Varying an antibody against a Pseudomonas immunity protein

An arginine on one of the target's strands lies between opposite charges on the starting antibody, with a glutamate forming a salt bridge to it and a lysine close by. The target is an Imm50 family immunity protein from Pseudomonas, and the site also takes in a short helix and several loops.

Target sequence: MSVVRFMNPQALTAMYDEIPSFVGAEVLEVVFKQDGPSIFVRFMTKEKPLKKPSRWPSVYDVVHVQISFGAVEVLSFSKWGRGNIVLETSGFLLDGREGLRLNFENQCRLEFSYDWARVESINYGLIGEP

The binder is an antibody Fv, made of heavy (VH) and light (VL) variable domains: VH: QVQLVQSGAEVKKPGSSVKVSCKASGYSFNKDTIHWVRQAPGQGLEWMGEILIIIDFIDYNQRFKGRVTITADESTSTAYMELSSLRSEDTAVYYCARQIERPYGFMVIWGQGTLVTVSS VL: DIVMTQTPLSLSVTPGQPASISCRSSQSLVRKNVPTSLHWYLQKPGQSPQLLIYEVSKRASGVPDRFSGSGSGTDFTLKISRVEAEDVGVYYCMQGTYRPYTFGQGTKLEIK

Structure prediction before any mutation:
């Protein structure tokens, strides 16, 4: 996700040394909202932060990161299924707007343009959770 | 116009605690980071800690070894810093400062400061 | 902890003359894929600090163009092309790259 210019990059760099790529992370949820329009994407990664929040337990399995994109135009969204593991993240320009392409191992593809991106939440998780 | 308004000056005895408030007026601050910085008389600036409200992340300068507790109340747009086990060397002006989202940088908006005097 | 070292610690300047303040970090402030978090503040007498320069070289809103910042890695400089009476105070550099965030010792600027 280093190709994305976040409004609040400190939300990730407070916990990680640099903006994570999220290659190998699973996307558990994509929510399309008319307000904006916006897309919310929840990534589940096994990459543990260098500095965890003090309220997190000492033992946890995964990290959930929710990212929102605003003023979105969806260009493609296909083959959403189980095991949407991020294979590649790519940035591009379309008509002067930033775009993001997510390609997944299961051949799912999500592609959209946007005006801004924001980290909405970062939480721990345990193995076997939905 | 966003402002940070801090609670008034306090005089405290050694061994007690102080809790300084920092209220955002004119804007809700729950998307930003609030920092706490102190300045002893005639000395420089020292970062005490931060709260990044949106992800519930709180971090402290370990120099204070657990004497500092930072909290926030989103319903009142108020952040708090509590310093316990006060010593005379804790006499300082205490500032809250707001780090906003881009395009601006670090600690853009500062409160007016709160003088805390620790004397026996 | 990253130590931020400012030089000089004090300077006295004739109005209209340039001034330059150096700030050196004990480690590189470069982080991959993020802007360098090196900032400059001015604390005027009796006031809270105010942001002058953020991310090495970007001027904060309302800051005159006679203030400029430059540098990279561990060496950074604040320049004032023509000092004015309103520029008196203490200048601090500050790094926000690695916790704990740290300030330089300050540079007191006075008018001759």
């Amino acid at each position: 996700m280093s190709v994305v210019r976040f409004m609040n990059p400190q939300a990730l760099t407070a916990m990680y040394d640099e903006i994570p790529s999220f290659v190998g992370a699973e996307v558990l949820e994509v929510v399309f909202k008319q307000d904006g329009p916006s897309i919310f994407v929840r990534f589940m990664t096994k990459e543990k932060p260098l500095k965890k929040p003090s309220r997190w337990p000492s033992v946890y399995d995964v990290v959930h990161v929710q990212i929102s994109f605003g003023a979105v135009e969806v260009l493609s969204f296909s083959k959403w299924g189980r095991g949407n593991i991020v294979l590649e993240t790519s940035g591009f320009l379309l008509d002067g707007r930033e775009g993001l392409r997510l390609n997944f191992e299961n051949q799912c593809r999500l592609e959209f343009s946007y005006d801004w991106a924001r980290v909405e939440s970062i939480n721990y998780g345990l193995i076997g959770e939905p | 116009q966003v402002q940070l308004v801090q609670s008034g000056a306090e005089v405290k005895k050694p061994g007690s605690s102080v809790k300084v408030s920092c209220k955002a007026s004119g804007y809700s601050f729950n998307k930003d980071t609030i920092h706490w910085v102190r300045q002893a008389p005639g000395q420089g600036l020292e970062w005490m800690g931060e709260i990044l409200i949106i992800i519930d992340f709180i971090d402290y300068n370990q120099r204070f070894k657990g004497r500092v507790t930072i909290t926030a109340d989103e319903s009142t747009s108020t952040a708090y810093m509590e310093l316990s086990s006060l010593r005379s060397e804790d006499t300082a002006v205490y500032y809250c400062a707001r780090q906003i989202e881009r395009p601006y940088g670090f600690m853009v908006i500062w409160g007016q400061g709160t003088l805390v005097t620790v004397s026996s | 902890d990253i130590v931020m070292t400012q030089t000089p610690l004090s300077l006295s300047v004739t109005p209209g003359q340039p001034a330059s303040i150096s700030c050196r970090s004990s480690q590189s402030l470069v982080r991959k894929n993020v802007p360098t978090s090196l900032h400059w503040y001015l604390q005027k007498p009796g006031q809270s600090p105010q942001l002058l320069i953020y991310e090495v070289s970007k001027r904060a809103s309302g800051v005159p163009d006679r203030f400029s910042g430059s540098g990279s890695g561990t060496d950074f400089t604040l320049k004032i092309s023509r000092v004015e009476a309103e520029d008196v105070g203490v200048y601090y550099c500050m790094q926000g790259t690695y916790r704990p965030y740290t300030f330089g010792q300050g540079t007191k600027l006075e008018i001759k």

Residues marked VH or VL belong to the antibody and all others to the target, with numbering running sequentially along each chain. The structures here are computed, so read every effect on binding as a prediction rather than a measurement. Each mutant is made from, and compared with, the best design up to that point, called the working design.

1. VL proline 35 to aspartate changes a CDR-L1 residue that has no steady contact with the target. The modelled interaction gets stronger, and the mutation is kept. The aspartate only grazes Arg5, while VH Glu101 gains packing against Arg118. A negative charge near Arg5 probably helps, even with so little direct contact.

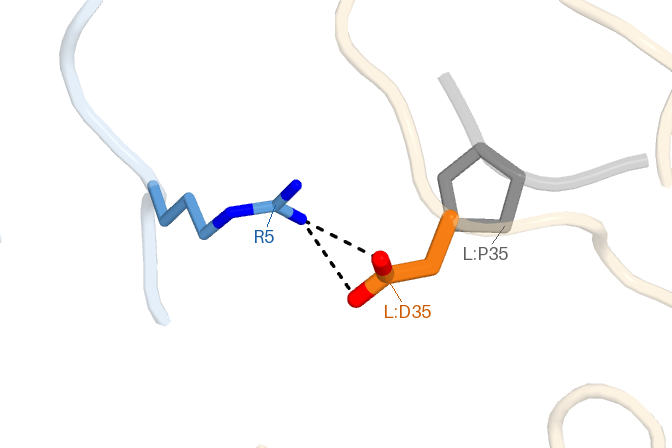
VL proline 35 to aspartate beside Arg5, with the old side chain in gray, the new one in orange and the target's residue in blue. These views use one predicted model apiece and draw its polar contacts as dashes; only those that persist from model to model count as bonds in the text.

2. Four mutations come together: VH glutamine 99 to glutamate, VH glutamate 101 to aspartate, VL aspartate 35 to proline and VL arginine 99 to tyrosine. VH Gln99 brushes Gln10, VH Glu101 lies against Met7, Asn8 and its salt-bridge partner Arg118, VL Asp35 grazes Arg5, and VL Arg99 rests on Ala14. The modelled interaction becomes far weaker, so none is kept. The antibody cannot be placed reliably, and no single mutation can be blamed.

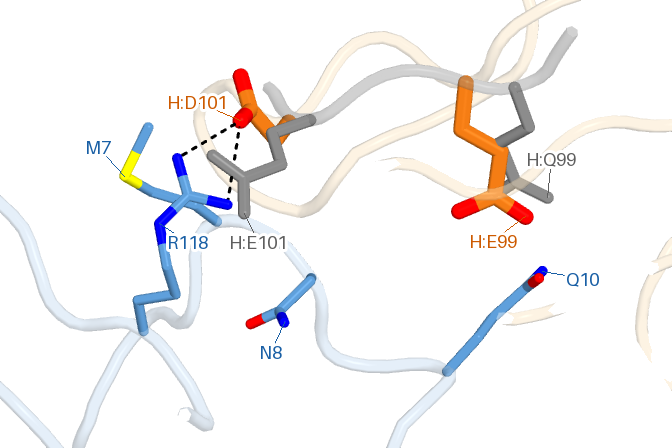
VH glutamate 101 to aspartate and VH glutamine 99 to glutamate, with Met7, Asn8, Gln10 and Arg118.

3. VL arginine 31 to tryptophan replaces a CDR-L1 side chain that lies against Thr13 and hydrogen bonds to the backbone of Thr13 and Asp17. The result is a far weaker modelled interaction, and the arginine stays. No dependable pose emerges, but a rigid indole is unlikely to match the reach of arginine and its several hydrogen bond donors.

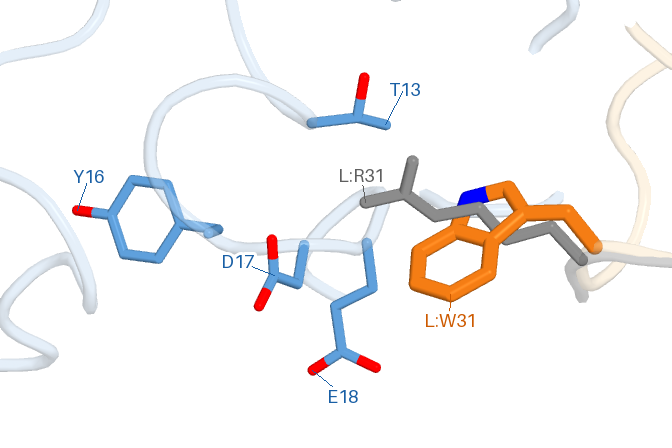
VL arginine 31 to tryptophan, with Thr13, Tyr16, Asp17 and Glu18.

4. In the same loop, VL asparagine 33 to phenylalanine alters a contact with Ser2. The modelled interaction weakens, leaving the working design unchanged. The new contacts are uncertain, though a large nonpolar ring may fit poorly beside the start of the target chain.

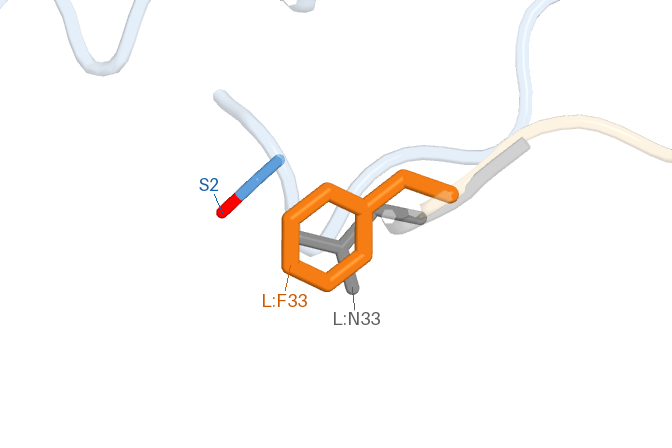
VL asparagine 33 to phenylalanine, next to Ser2.

5. VH glutamate 101 to aspartate, now alone, shortens the CDR-H3 side chain that touches Met7 and Asn8 and pairs with Arg118. The modelled interaction is about the same, and glutamate is retained. Aspartate keeps the salt bridge and the Met7 contact but loses the other packing, while VL Asn33 gains a hydrogen bond to the Ser2 backbone. These changes may roughly cancel.

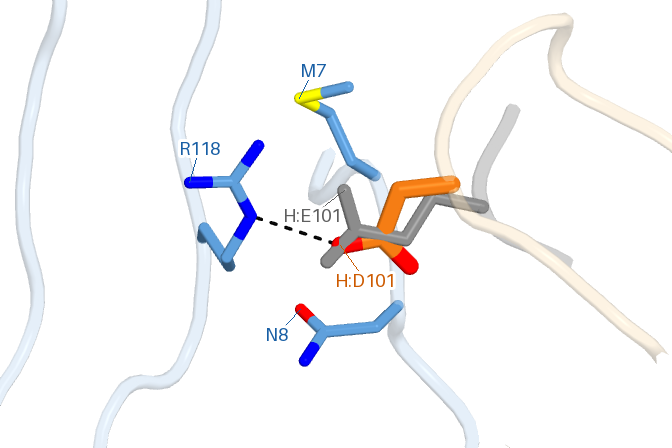
VH glutamate 101 to aspartate, with Met7, Asn8 and Arg118.

6. VH leucine 52 to threonine changes a CDR-H2 residue that rests on Gln10 in the target's helix. This makes the modelled interaction far weaker, and the mutant is dropped. There is no trustworthy pose to inspect, but the smaller, more polar threonine probably covers the helix less well.

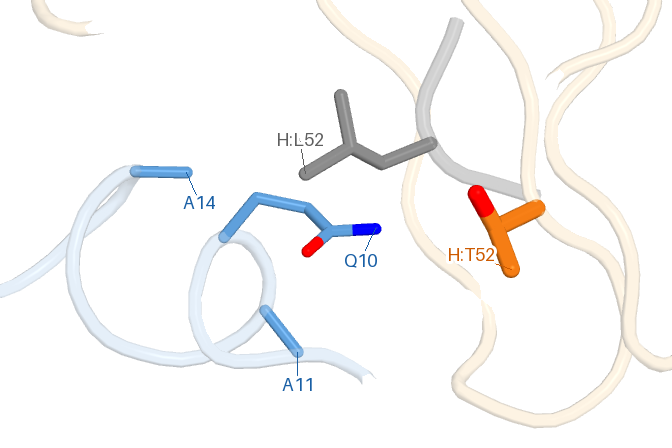
VH leucine 52 to threonine, with Gln10, Ala11 and Ala14.

7. VH glutamate 101 to threonine removes the charge that pairs with Arg118, beside Met7 and Asn8. The modelled interaction gets weaker, so the working design stands. Threonine still touches these residues, and VH Tyr104 and VL Val34 gain contacts with Met7 and Pro9, respectively. However, the salt bridge is gone, and VH Arg102 loses its hydrogen bonds to the backbone of Phe6 and Met7. The gains apparently fail to cover the losses.

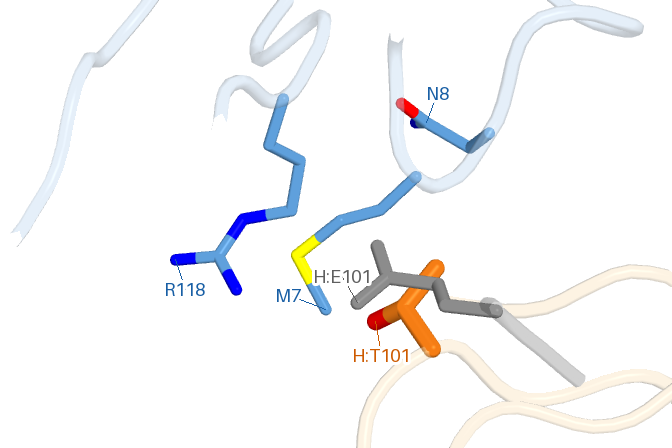
VH glutamate 101 to threonine, with Met7, Asn8 and Arg118.

8. VH glutamate 101 to valine puts a nonpolar side chain in that same spot against Met7, Asn8 and Arg118. The modelled interaction gets far stronger, and this becomes the working design. Valine sits against Met7, VH Pro103 settles onto Met7 and Trp116, and VH Tyr104 hydrogen bonds to Asp115. The salt bridge and the VH Arg102 bonds are lost just as with the similarly shaped threonine, so the benefit likely comes from a new, more hydrophobic seating of the loop.

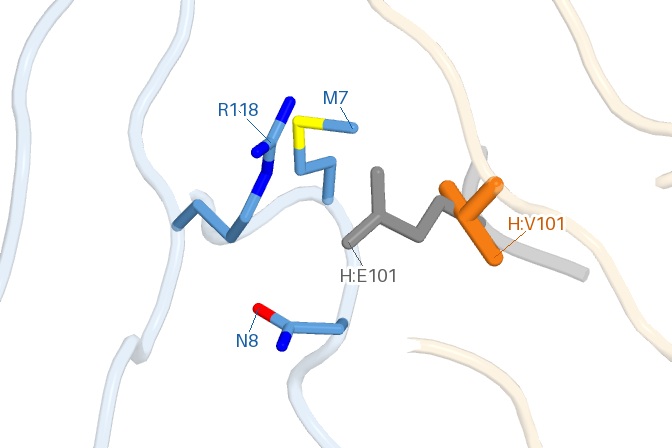
VH glutamate 101 to valine, with Met7, Asn8 and Arg118.

9. VL aspartate 35 to glutamate lengthens a side chain that by now both lies against Arg5 and forms a salt bridge with it. A far weaker modelled interaction follows, and aspartate stays. Glutamate keeps the bridge but loses the packing, and VL Arg31 loses its salt bridge to Glu18. Length seems to matter as well as charge, although the contacts do not fully explain so large a drop.

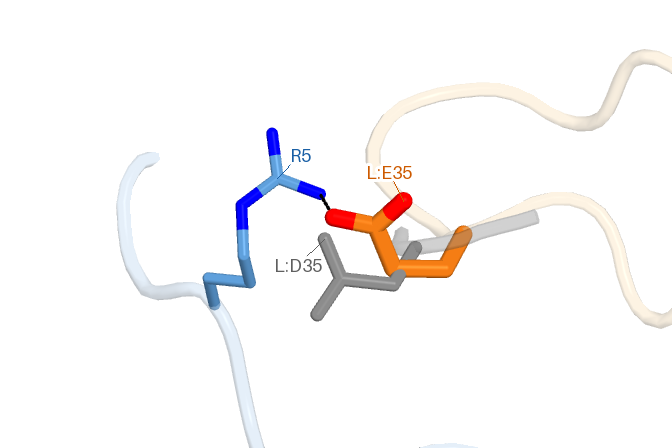
VL aspartate 35 to glutamate, beside Arg5.

10. VH phenylalanine 57 to valine shrinks a CDR-H2 residue that spans Ala14 and Met15 in the helix and Lys51, Lys52 and Pro53 in a loop. The modelled interaction weakens, and the ring is retained. Valine no longer reaches Ala14 or Lys52, suggesting that it is too small to fill this space.

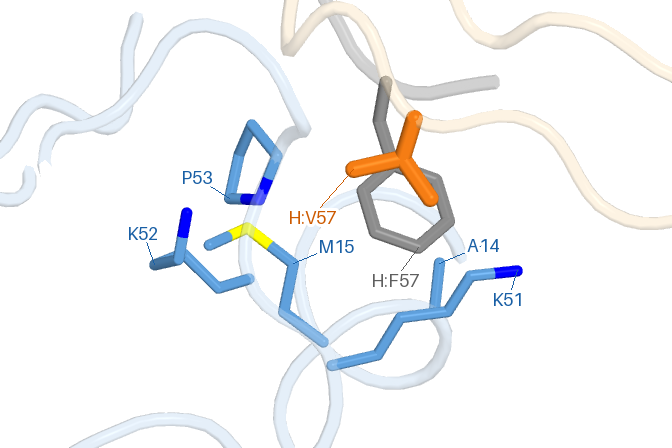
VH phenylalanine 57 to valine, with Ala14, Met15, Lys51, Lys52 and Pro53.

11. VL aspartate 35 to tryptophan swaps the acidic partner of Arg5 for a large aromatic group. The modelled interaction comes out weaker, and the mutant is set aside. Tryptophan lies against Arg5 but cannot form a salt bridge, and VL Arg31 again loses its bridge to Glu18. Of the residues tried here, only aspartate appears to offer both fit and charge.

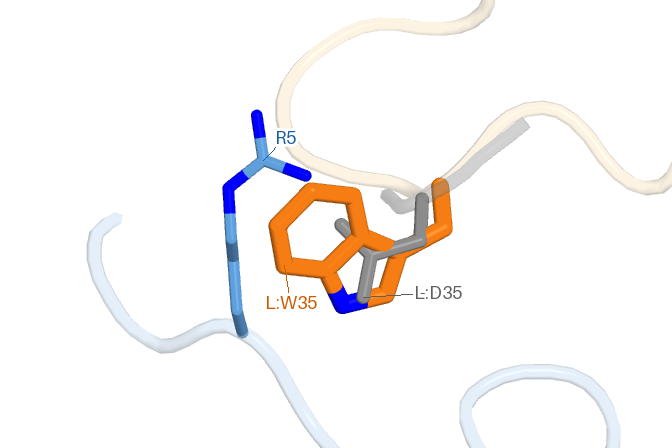
VL aspartate 35 to tryptophan, beside Arg5.

12. VH isoleucine 54 to tyrosine changes a CDR-H2 residue that touches Glu120 on a strand. The modelled interaction strengthens, and tyrosine joins the working design. It hydrogen bonds to Asn8 and rests on Ala11, as suits a ring with a polar tip. That plausibly outweighs losing the VH Ile55 contact with Met15 and the VL Arg31 bridge to Glu18.

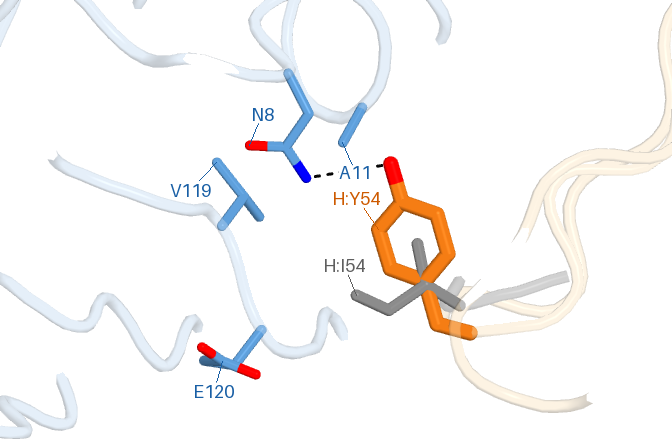
VH isoleucine 54 to tyrosine, with Asn8, Ala11, Val119 and Glu120.

13. VH arginine 102 to leucine removes a positive charge from a CDR-H3 position that only skims Met7 and Arg118. The modelled interaction holds about level, and the working design keeps arginine. Leucine merely brushes Met7, so neither side chain seems to contribute much in this arrangement of the loop.

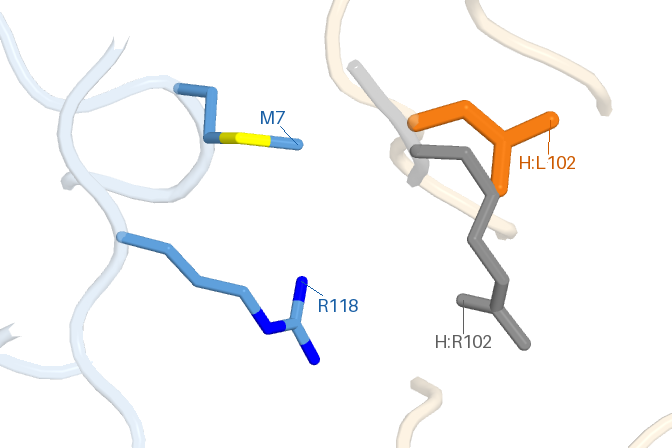
VH arginine 102 to leucine, with Met7 and Arg118.

14. This mutant combines VH leucine 52 to isoleucine, VH isoleucine 58 to threonine, VH valine 101 to glutamate and VL arginine 99 to serine. Beforehand, VH Leu52 touches Ala11, VH Ile58 has no steady contact, VH Val101 touches Met7 and VL Arg99 touches Ala14. The modelled interaction gets stronger, and all four are carried forward. VH Ile52 meets Gln10, VH Thr58 still lacks a steady contact, and VL Ser99 grazes Lys51. VH Glu101 now lies against Asn8 and hydrogen bonds to Gln10 and, through its own backbone, to Arg118. VL Asn33 gains hydrogen bonds to Arg5 and the Val3 backbone, while VH Tyr104 lets go of Asp115 and Trp116. The new polar network may explain the gain, but no one mutation can be credited.

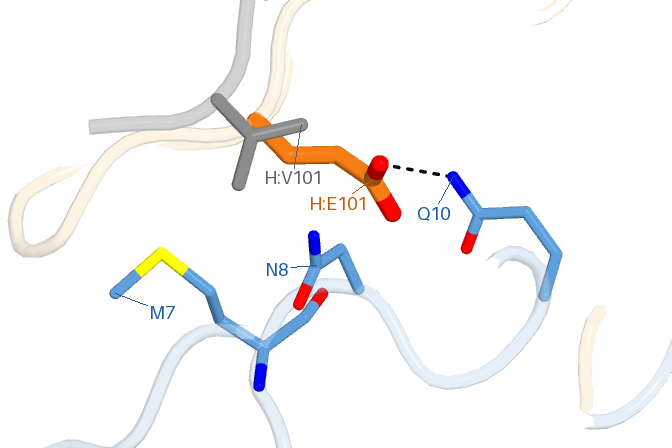
VH valine 101 to glutamate, with Met7, Asn8 and Gln10.

15. VH aspartate 59 to tryptophan replaces the CDR-H2 residue that forms a salt bridge with Lys51. The modelled interaction is weaker, so aspartate remains. Tryptophan rests on Ala14 and VH Tyr104 regains Asp115 and Trp116, but VL Asn33 loses its bonds to Val3 and Arg5. The added packing probably does not repay the lost polar contacts.

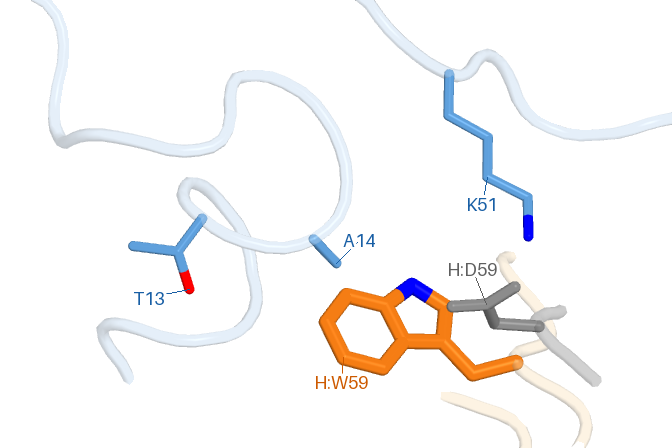
VH aspartate 59 to tryptophan, with Thr13, Ala14 and Lys51.

16. VH tyrosine 54 to phenylalanine, VH aspartate 56 to glutamate, VH phenylalanine 57 to histidine and VL serine 99 to threonine arrive together. In the working design, VH Tyr54 contacts Asn8 and Ala11, VH Asp56 pairs with Arg55, VH Phe57 spans the helix and the Lys51 loop, and VL Ser99 grazes Lys51. The modelled interaction gets weaker, and the set is dropped. VH Phe54 touches Ala11, Glu120 and Ser121 but lacks the Asn8 hydrogen bond, VH Glu56 keeps its bridge and adds contacts, VH His57 touches only Ala14, and VL Thr99 has no steady contact. VH Asp59 also loses its bridge to Lys51. The CDR-H2 losses are a plausible cause, though the individual effects cannot be separated.

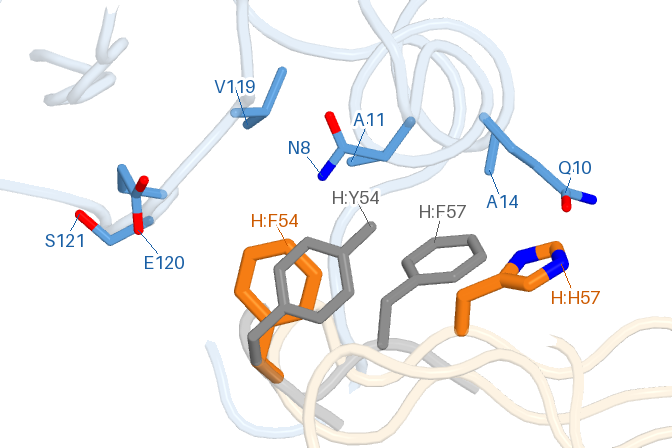
VH tyrosine 54 to phenylalanine and VH phenylalanine 57 to histidine, with target residues including Asn8, Ala11, Ala14 and Glu120.

The best design overall is mutant 14, with a confidently predicted interface and a far stronger modelled interaction than the start. It differs from the start by VH Ile52, VH Tyr54, VH Thr58, VL Asp35 and VL Ser99.

Final sequence: VH: QVQLVQSGAEVKKPGSSVKVSCKASGYSFNKDTIHWVRQAPGQGLEWMGEIIIYIDFTDYNQRFKGRVTITADESTSTAYMELSSLRSEDTAVYYCARQIERPYGFMVIWGQGTLVTVSS VL: DIVMTQTPLSLSVTPGQPASISCRSSQSLVRKNVDTSLHWYLQKPGQSPQLLIYEVSKRASGVPDRFSGSGSGTDFTLKISRVEAEDVGVYYCMQGTYSPYTFGQGTKLEIK

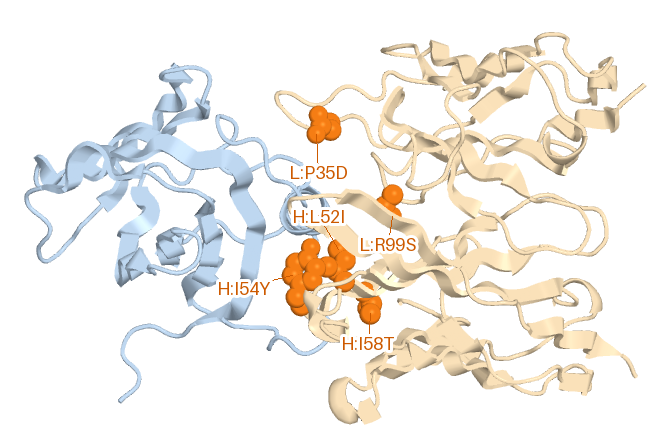
The whole final complex, with the target in pale blue, the antibody in pale orange and side chains that differ from the start as orange spheres.

Against this target, the predictions favor a hydrophobic CDR-H2 over the helix: leucine or isoleucine at VH 52, tyrosine at VH 54 to reach Asn8, and phenylalanine at VH 57, with VH Ile55 packed alongside. Acids at VH 56 and VH 59 meet Arg55 and Lys51. In CDR-L1, they favor arginine at VL 31 for the Thr13 to Glu18 stretch, a small polar asparagine at VL 33, and aspartate at VL 35 for Arg5. VH 101 depends on context, with valine favored as a single mutation and glutamate serving in the best combination.

The predictions argue against bulky aromatics at VL 31, VL 33, VL 35 and VH 59, threonine at VH 52 or VH 101, and a small side chain at VH 57. They also disfavor a longer acid at VL 35, even though it preserves the salt bridge.